# Replacements in a nanobody designed against a pyridoxamine 5'-phosphate oxidase domain protein

The target was a pyridoxamine 5'-phosphate oxidase N-terminal domain-containing protein from unclassified Desulfuromonadales.

Target sequence: MNCQKVSELINSPGRITTLTTIAADGSPNTAIIGSAFMTDDSQVLIGLADNRTLQNLTANPKAVLLACRPGKTVLDWQGGRLYLELESMETEGDRFDEMVDRIRATAGRMAARSIRRLAICRISEMRPLVDLAGSI

Starting nanobody, numbered sequentially along the chain: QVQLQESGGGLVQPGGSLRLSCAASGSTISTYDMGWYRQAPGKQREQVATIDSDGEAEYADSVKGRFTISRDNAKNTVYLQMNSLKPEDTAVYYCNAFRRRRGKGNTESWGQGTQVTVSS

Predicted starting complex, target first:
């Protein structure tokens, strides 16, 4: 899977992006995430409100991001899975403000005002959306 | 730097009502986005309702139609009117104040919380 192709998918409008996180007690959570942005440095930036996703990442720094675009069958869907590790959280600064501006432009003023943290994650592994050889 | 003190919690029967108050001191809340969050025993804290400095409110789906957040900037106070209370609403309720100041640092403050118990 090519970083440039995945970056184009994640950063494009009209894609479904989910983030799976794990609570301190091991409980999983999956949420639709509209704020994910993949950088040229193989990082994923995620703007987060004070919600379950943020609390889980704070307690457990690992996550899986799934990005996809629907096709006729599940085998025709474009997409991939990014395995992430949280490197840092920002509460302010230029990158935080740029993320807030991006969310305001794409999701509106209230979504932007809800953002409390910028999660900075590195990509530790990429996997295809469907992995029949590995999944079975 | 704003300090927040919640009040108005207590014990109520299912279907009842409570009004929570969050009195602010140390700074006016007029430029702050204000909110109510709650945490039940053994559960993670969740957003209940927010109201921005322009007065626009947002609600969690679980409370929409039953709870109303409001602000009175003249009294430096934020309210949460809770109607049609359910046992699932049992939690400690926290007031939150947040102000984004580009280039000057964001500010966030939390109250100490007030207990709401809805007994079956």
């Amino acid at each position: 899977m090519n970083c440039q192709k995945v970056s184009e998918l994640i950063n494009s409008p009209g894609r479904i992006t989910t983030l799976t996180t794990i609570a301190a007690d091991g409980s999983p959570n999956t949420a639709i995430i509209g704020s994910a942005f993949m950088t040229d440095d193989s990082q994923v930036l995620i703007g987060l409100a004070d919600n379950r996703t943020l609390q889980n990442l704070t307690a457990n720094p690992k996550a899986v991001l799934l990005a996809c675009r629907p096709g006729k069958t599940v085998l025709d869907w474009q997409g991939g899975r990014l395995y992430l590790e949280l490197e840092s959280m920002e509460t302010e600064g230029d990158r935080f403000d740029e993320m807030v501006d991006r969310i305001r432009a794409t999701a509106g003023r209230m979504a932007a005002r809800s953002i409390r943290r910028l999660a900075i994650c590195r990509i530790s592994e990429m996997r295809p959306l469907v992995d029949l050889a590995g999944s079975i | 730097q704003v300090q927040l003190q919640e009040s108005g919690g207590g014990l109520v029967q299912p279907g009842g009502s409570l009004r929570l108050s969050c009195a602010a001191s140390g700074s006016t809340i007029s430029t702050y986005d204000m909110g109510w969050y709650r945490q039940a025993p053994g559960k993670q804290r969740e957003q209940v309702a927010t109201i921005d400095s322009d007065g626009e409110a947002e609600y969690a789906d679980s409370v929409k139609g039953r709870f109303t957040i409001s602000r009175d900037n003249a009294k430096n106070t934020v309210y949460l009117q809770m109607n049609s209370l359910k046992p699932e609403d049992t939690a400690v309720y926290y007031c939150n104040a947040f102000r984004r100041r580009r280039g000057k640092g964001n500010t966030e403050s939390w109250g100490q919380g007030t207990q709401v118990t809805v007994s079956s």

All structures and effects on binding described here came from computation, not from experiment.

## Step 1: threonine in place of Ala57

Threonine in place of the binder's Ala57, in CDR2, was predicted to stabilize the complex and was carried forward. Neither residue made steady contact with the target. Elsewhere, the binder's Arg100 gained a salt bridge to target Asp101, but the contacts did not explain how position 57 produced the improvement.

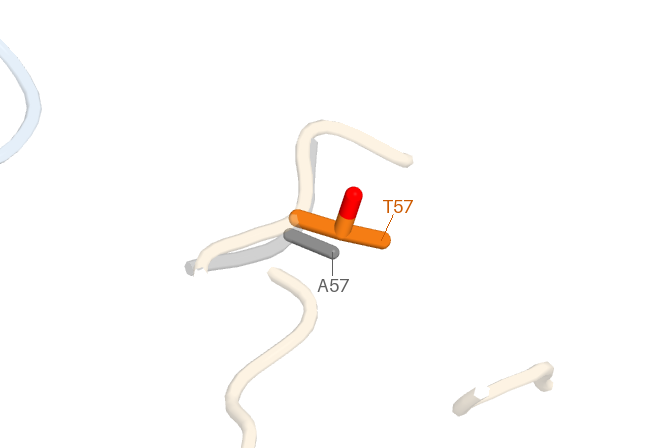
Threonine (orange) in place of Ala57 (gray), with no target residue (blue in the other close-ups) near enough to be drawn. In every panel, a dashed line is a polar contact in that particular model; only those that persist from model to model count as bonds in the text.

## Step 2: valine in place of Asn106

Valine in place of Asn106, in CDR3, gave a far poorer predicted binder and was discarded. The asparagine had hydrogen-bonded to the backbone of target Thr91 and lain against target Glu92, to which its own backbone also hydrogen-bonded. The valine variant could not be placed reliably on the target. A valine side chain cannot form hydrogen bonds, so CDR3 may have lost an anchor on this target loop.

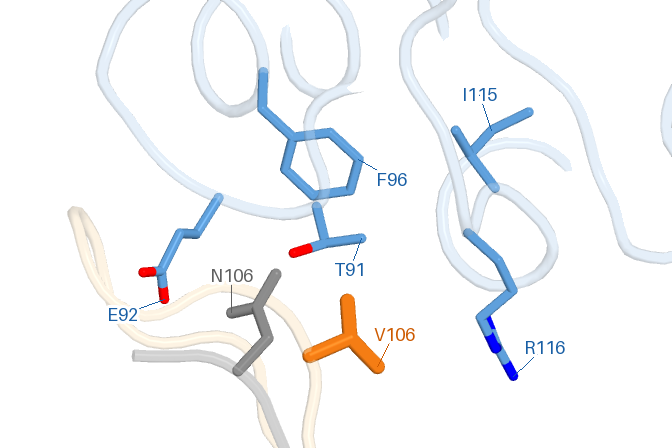
Valine in place of Asn106, with target Thr91, Glu92, Phe96, Ile115 and Arg116.

## Step 3: leucine in place of Arg102

Leucine in place of Arg102, also in CDR3, was expected to hurt binding severely and was not kept. The arginine had rested against Asp97 and formed a salt bridge with Asp101, both on a target helix. No trustworthy binding arrangement emerged with leucine, which suggested that this acidic patch needed a positively charged partner.

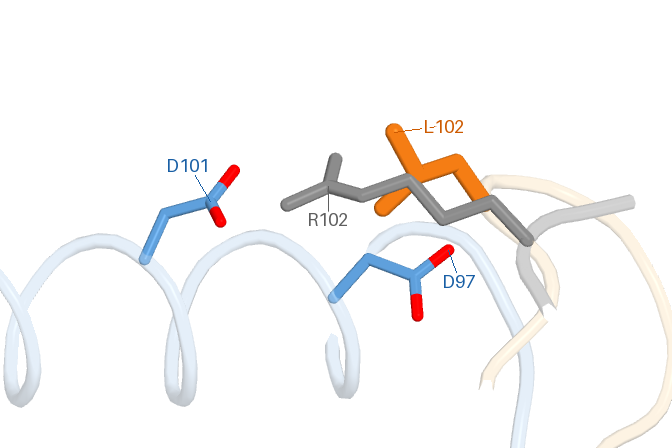
Leucine in place of Arg102, with target Asp97 and Asp101.

## Step 4: tryptophan in place of Asp54

With tryptophan in place of Asp54, in CDR2, the complex was predicted to be strongly destabilized, so aspartate stayed. It had formed salt bridges with target Arg109 and Arg113, whereas the variant's position on the target was uncertain. Loss of the negative charge was a likely cause, perhaps compounded by the bulk of the indole ring.

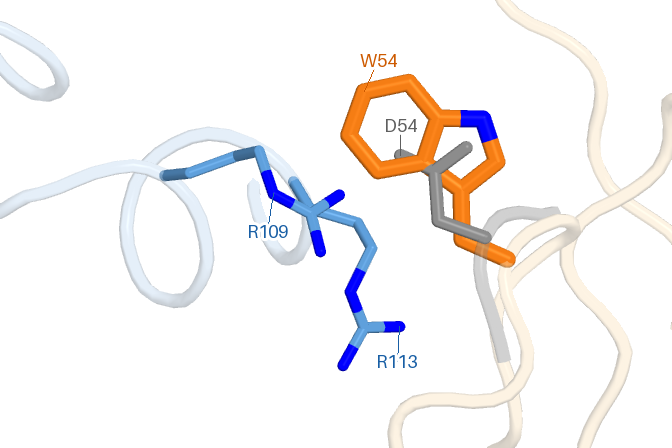
Tryptophan in place of Asp54, with target Arg109 and Arg113.

## Step 5: threonine in place of Arg102

Threonine in place of the binder's Arg102 produced a much poorer predicted binder than the best design so far and was dropped. As with leucine, no dependable model of the complex was obtained. Threonine is polar but short and uncharged, so polarity alone apparently could not replace the arginine's contacts with target Asp97 and Asp101.

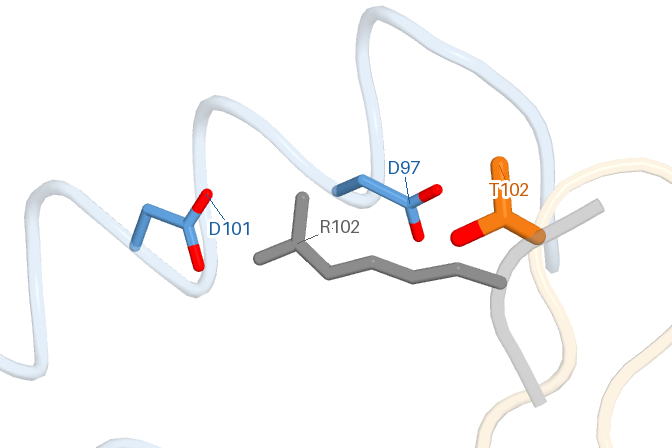
Threonine in place of Arg102, with target Asp97 and Asp101.

## Step 6: tyrosine in place of Asp54

Tyrosine in place of the binder's Asp54 was expected to hurt binding and was rejected. The tyrosine lay against target Arg109 and Arg113, but the salt bridges to them were gone. Aromatic rings can interact favorably with arginine, yet here that contact seemed to be worth less than charge pairing.

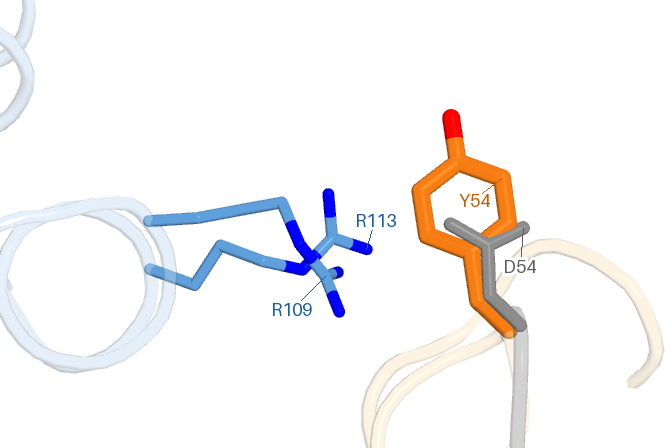
Tyrosine in place of Asp54, with target Arg109 and Arg113.

## Step 7: tyrosine in place of Glu58

Tyrosine in place of Glu58, in CDR2, gave a better predicted binder, which became the best design so far. The glutamate had packed against target Met110. The tyrosine only grazed it, and the binder's Glu56 also lost its packing there, so added contact did not account for the gain. Removing an unpaired charge from beside a nonpolar side chain may have helped.

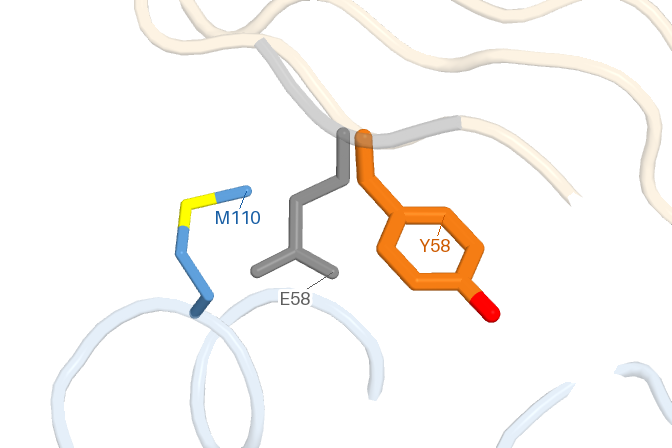
Tyrosine in place of Glu58, with target Met110.

## Step 8: leucine in place of Phe98

Leucine in place of Phe98, in CDR3, was predicted to destabilize the complex greatly and was not retained. The phenylalanine had packed against target Arg116, whereas leucine met target Arg113 and the nanobody shifted. Binder Asp33 traded its salt bridge to Arg113 for a backbone hydrogen bond, and binder Gln47 gained contacts with target Met110. In the framework, Tyr37 lost its packing against target Asp50, and Gln44 its hydrogen bond to target Asn56. The flat ring against Arg116 therefore seemed to help hold the whole binder in position.

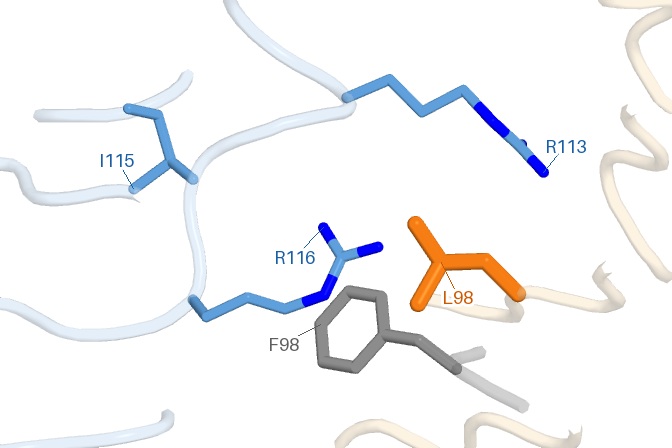
Leucine in place of Phe98, with target Arg113, Ile115 and Arg116.

## Step 9: aspartate in place of Asn96

Aspartate in place of Asn96, at the base of CDR3, was expected to hurt binding badly and was set aside. The asparagine had made only marginal contact with target Arg116, while the aspartate formed a salt bridge with it. The contacts thus did not explain the loss, although the cost of shielding a new charge from water could have outweighed the pairing.

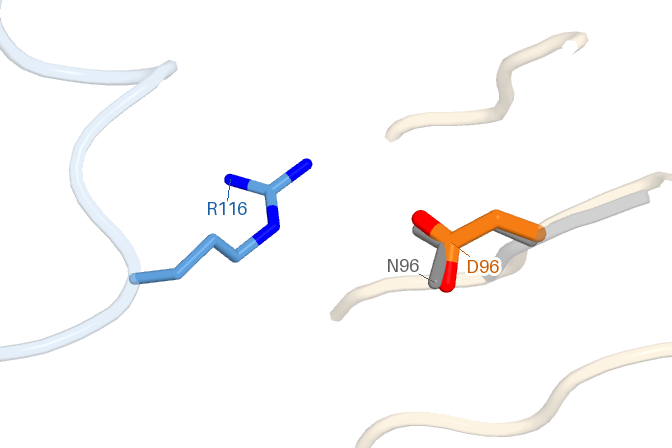
Aspartate in place of Asn96, with target Arg116.

## Step 10: isoleucine in place of Asp52

Isoleucine in place of Asp52, in CDR2, was expected to help binding and joined Thr57 and Tyr58 in the best design so far. The aspartate had formed salt bridges with target Arg109 and Arg113 and packed against the latter. Isoleucine packed against both arginines and target Met110, and binder Glu56 regained its contact with that methionine. Binder Asp54 lost its salt bridge to Arg113, as did binder Arg100 to target Asp101. Nonpolar packing against the methionine and the arginines' hydrocarbon stems plausibly outweighed these losses, with nearby acidic binder residues still supplying charge.

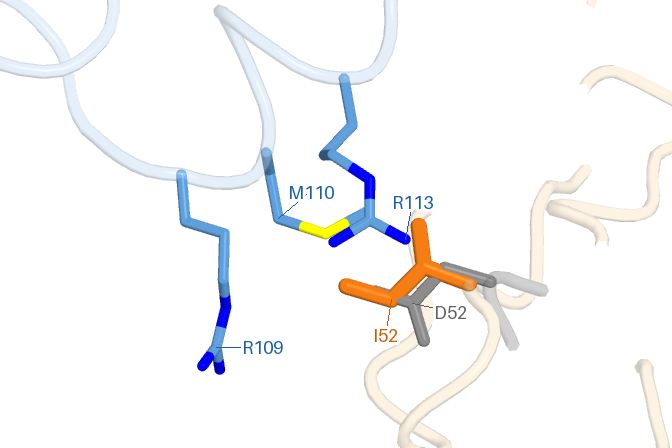
Isoleucine in place of Asp52, with target Arg109, Met110 and Arg113.

## Step 11: tyrosine in place of Asp54

Tyrosine in place of Asp54, now alongside Ile52 and Tyr58, yielded a far poorer predicted binder and was discarded. The salt bridge to target Arg109 disappeared, and the ring scarcely reached Arg109 or Arg113. Binder Arg100 recovered its pairing with target Asp101, without offsetting the loss. The penalty exceeded that in step 6, possibly because the charge at position 54 mattered more once Asp52 was gone.

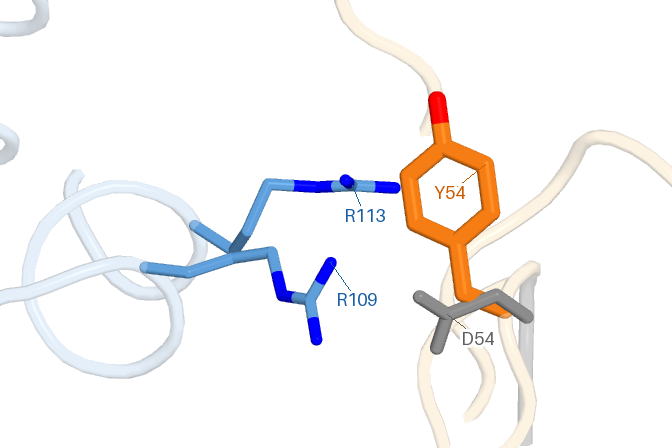
Tyrosine in place of Asp54, with target Arg109 and Arg113.

## Step 12: serine in place of Asp54

Serine in place of the binder's Asp54 was predicted to destabilize the complex and was not adopted. A hydrogen bond to target Arg109 replaced the salt bridge, and binder Arg100 again paired with target Asp101. Since even a small polar residue fell short, missing charge explained the results at position 54 better than bulk alone.

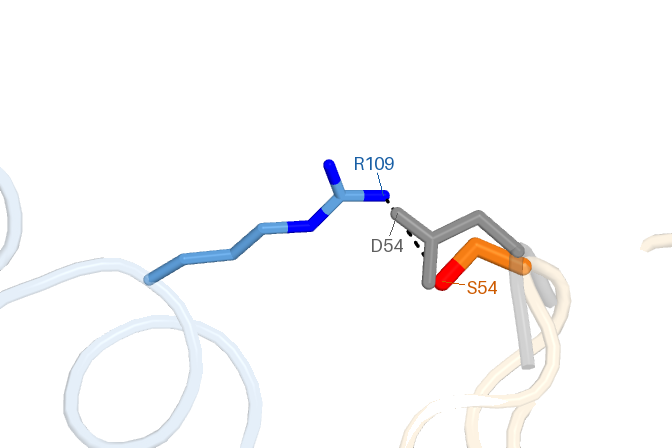
Serine in place of Asp54, with target Arg109.

## Step 13: lysine in place of Arg102

Lysine in place of the binder's Arg102 left predicted binding essentially unchanged, and arginine was retained. Lysine preserved the packing against target Asp97 and the salt bridge to target Asp101, which also paired with binder Arg100. Set beside leucine and threonine, this suggested that a long, positively charged side chain mattered more than arginine specifically.

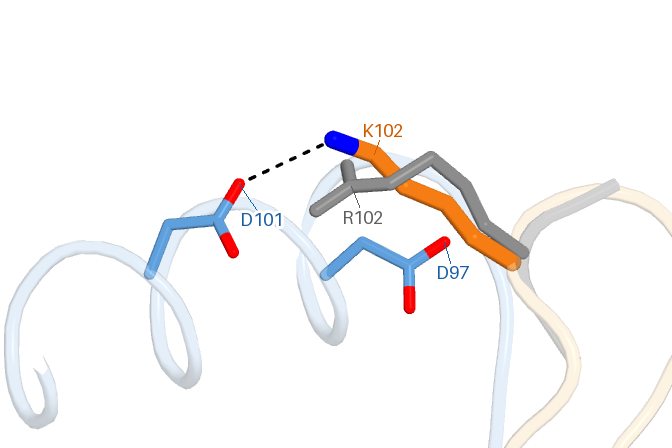
Lysine in place of Arg102, with target Asp97 and Asp101.

## Step 14: aspartate in place of Glu56

Aspartate in place of Glu56, in CDR2, was expected neither to help nor to hurt and was not carried forward. The shorter side chain kept the salt bridge to target Arg109 but no longer packed against target Met110. That packing therefore appeared dispensable.

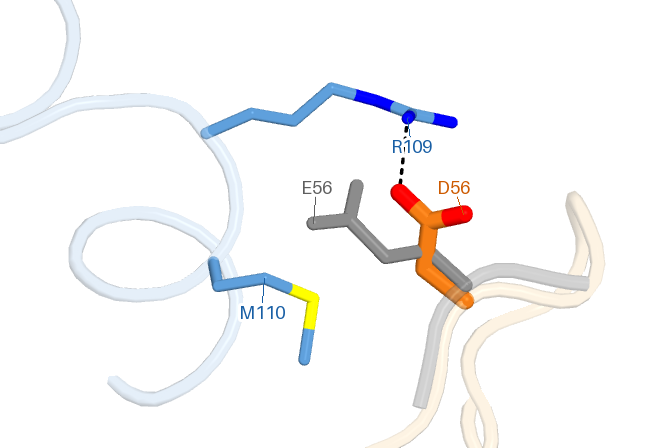
Aspartate in place of Glu56, with target Arg109 and Met110.

## Step 15: proline in place of Gly103

Proline in place of Gly103, in CDR3, gave a comparable predicted binder, so glycine remained. The glycine had only brushed target Asp97, whereas proline made a main-chain hydrogen bond with target Gly93. Binder Arg100 left target Asp97 and Val100 and hydrogen-bonded to the backbone of target Ala112, near the like charge of target Arg113. Binder Arg102 took up a salt bridge with Asp97. These gains and losses appeared to cancel.

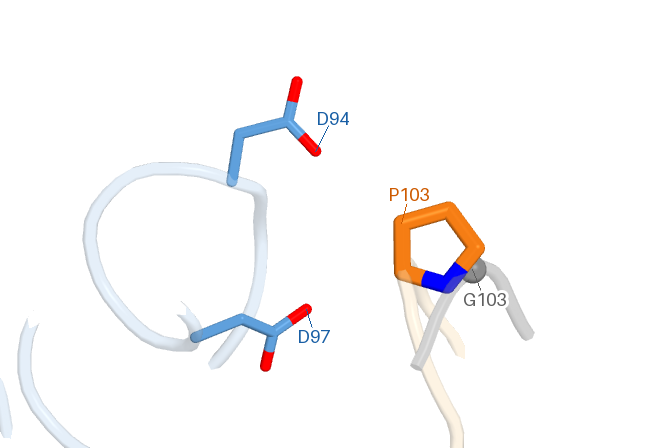
Proline in place of Gly103, with target Asp94 and Asp97.

## Final design

The best design overall carried isoleucine in place of Asp52, threonine in place of Ala57 and tyrosine in place of Glu58. It was a far better predicted binder than the starting nanobody, and its interface was modelled with confidence.

Final sequence: QVQLQESGGGLVQPGGSLRLSCAASGSTISTYDMGWYRQAPGKQREQVATIISDGETYYADSVKGRFTISRDNAKNTVYLQMNSLKPEDTAVYYCNAFRRRRGKGNTESWGQGTQVTVSS

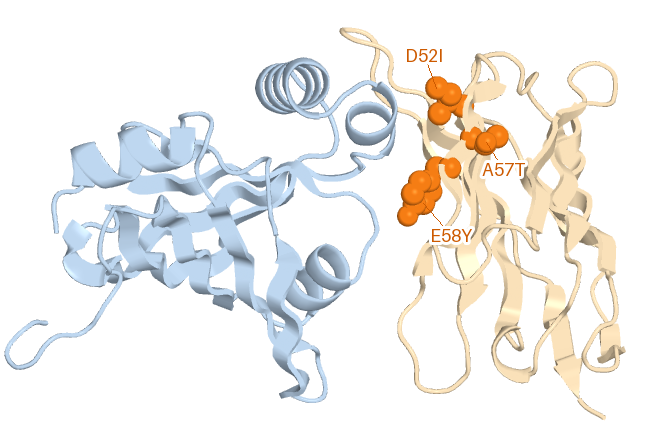
The final complex, with the target in pale blue, the binder in pale orange and the side chains that differ from the start as orange spheres.

## What the predictions favored

Against the target helix bearing Arg109, Met110 and Arg113, the predictions favored nonpolar isoleucine at binder position 52 beside a negative charge at 54, with either acidic residue at 56. Threonine at 57 and tyrosine at 58 were also preferred, for less certain reasons. In CDR3, they favored a long, positive side chain at 102 facing target Asp97 and Asp101, an aromatic ring at 98 against target Arg116, and hydrogen-bonding asparagine at 106 beside target Thr91 and Glu92.

Other binder positions contributed to the modelled interface but were never varied. Asp33 and Ser53 engaged target Arg113, Arg100 met target Phe96, Asp97 and Val100, and Glu108 paired with target Arg116 and Arg117. Framework Tyr37, Gln44 and Arg45 contacted the target around Asp50, Gln55 and Asn56.

The predictions argued against uncharged residues at binder positions 54 and 102, leucine at 98, valine at 106 and aspartate at 96, even though that aspartate added a salt bridge.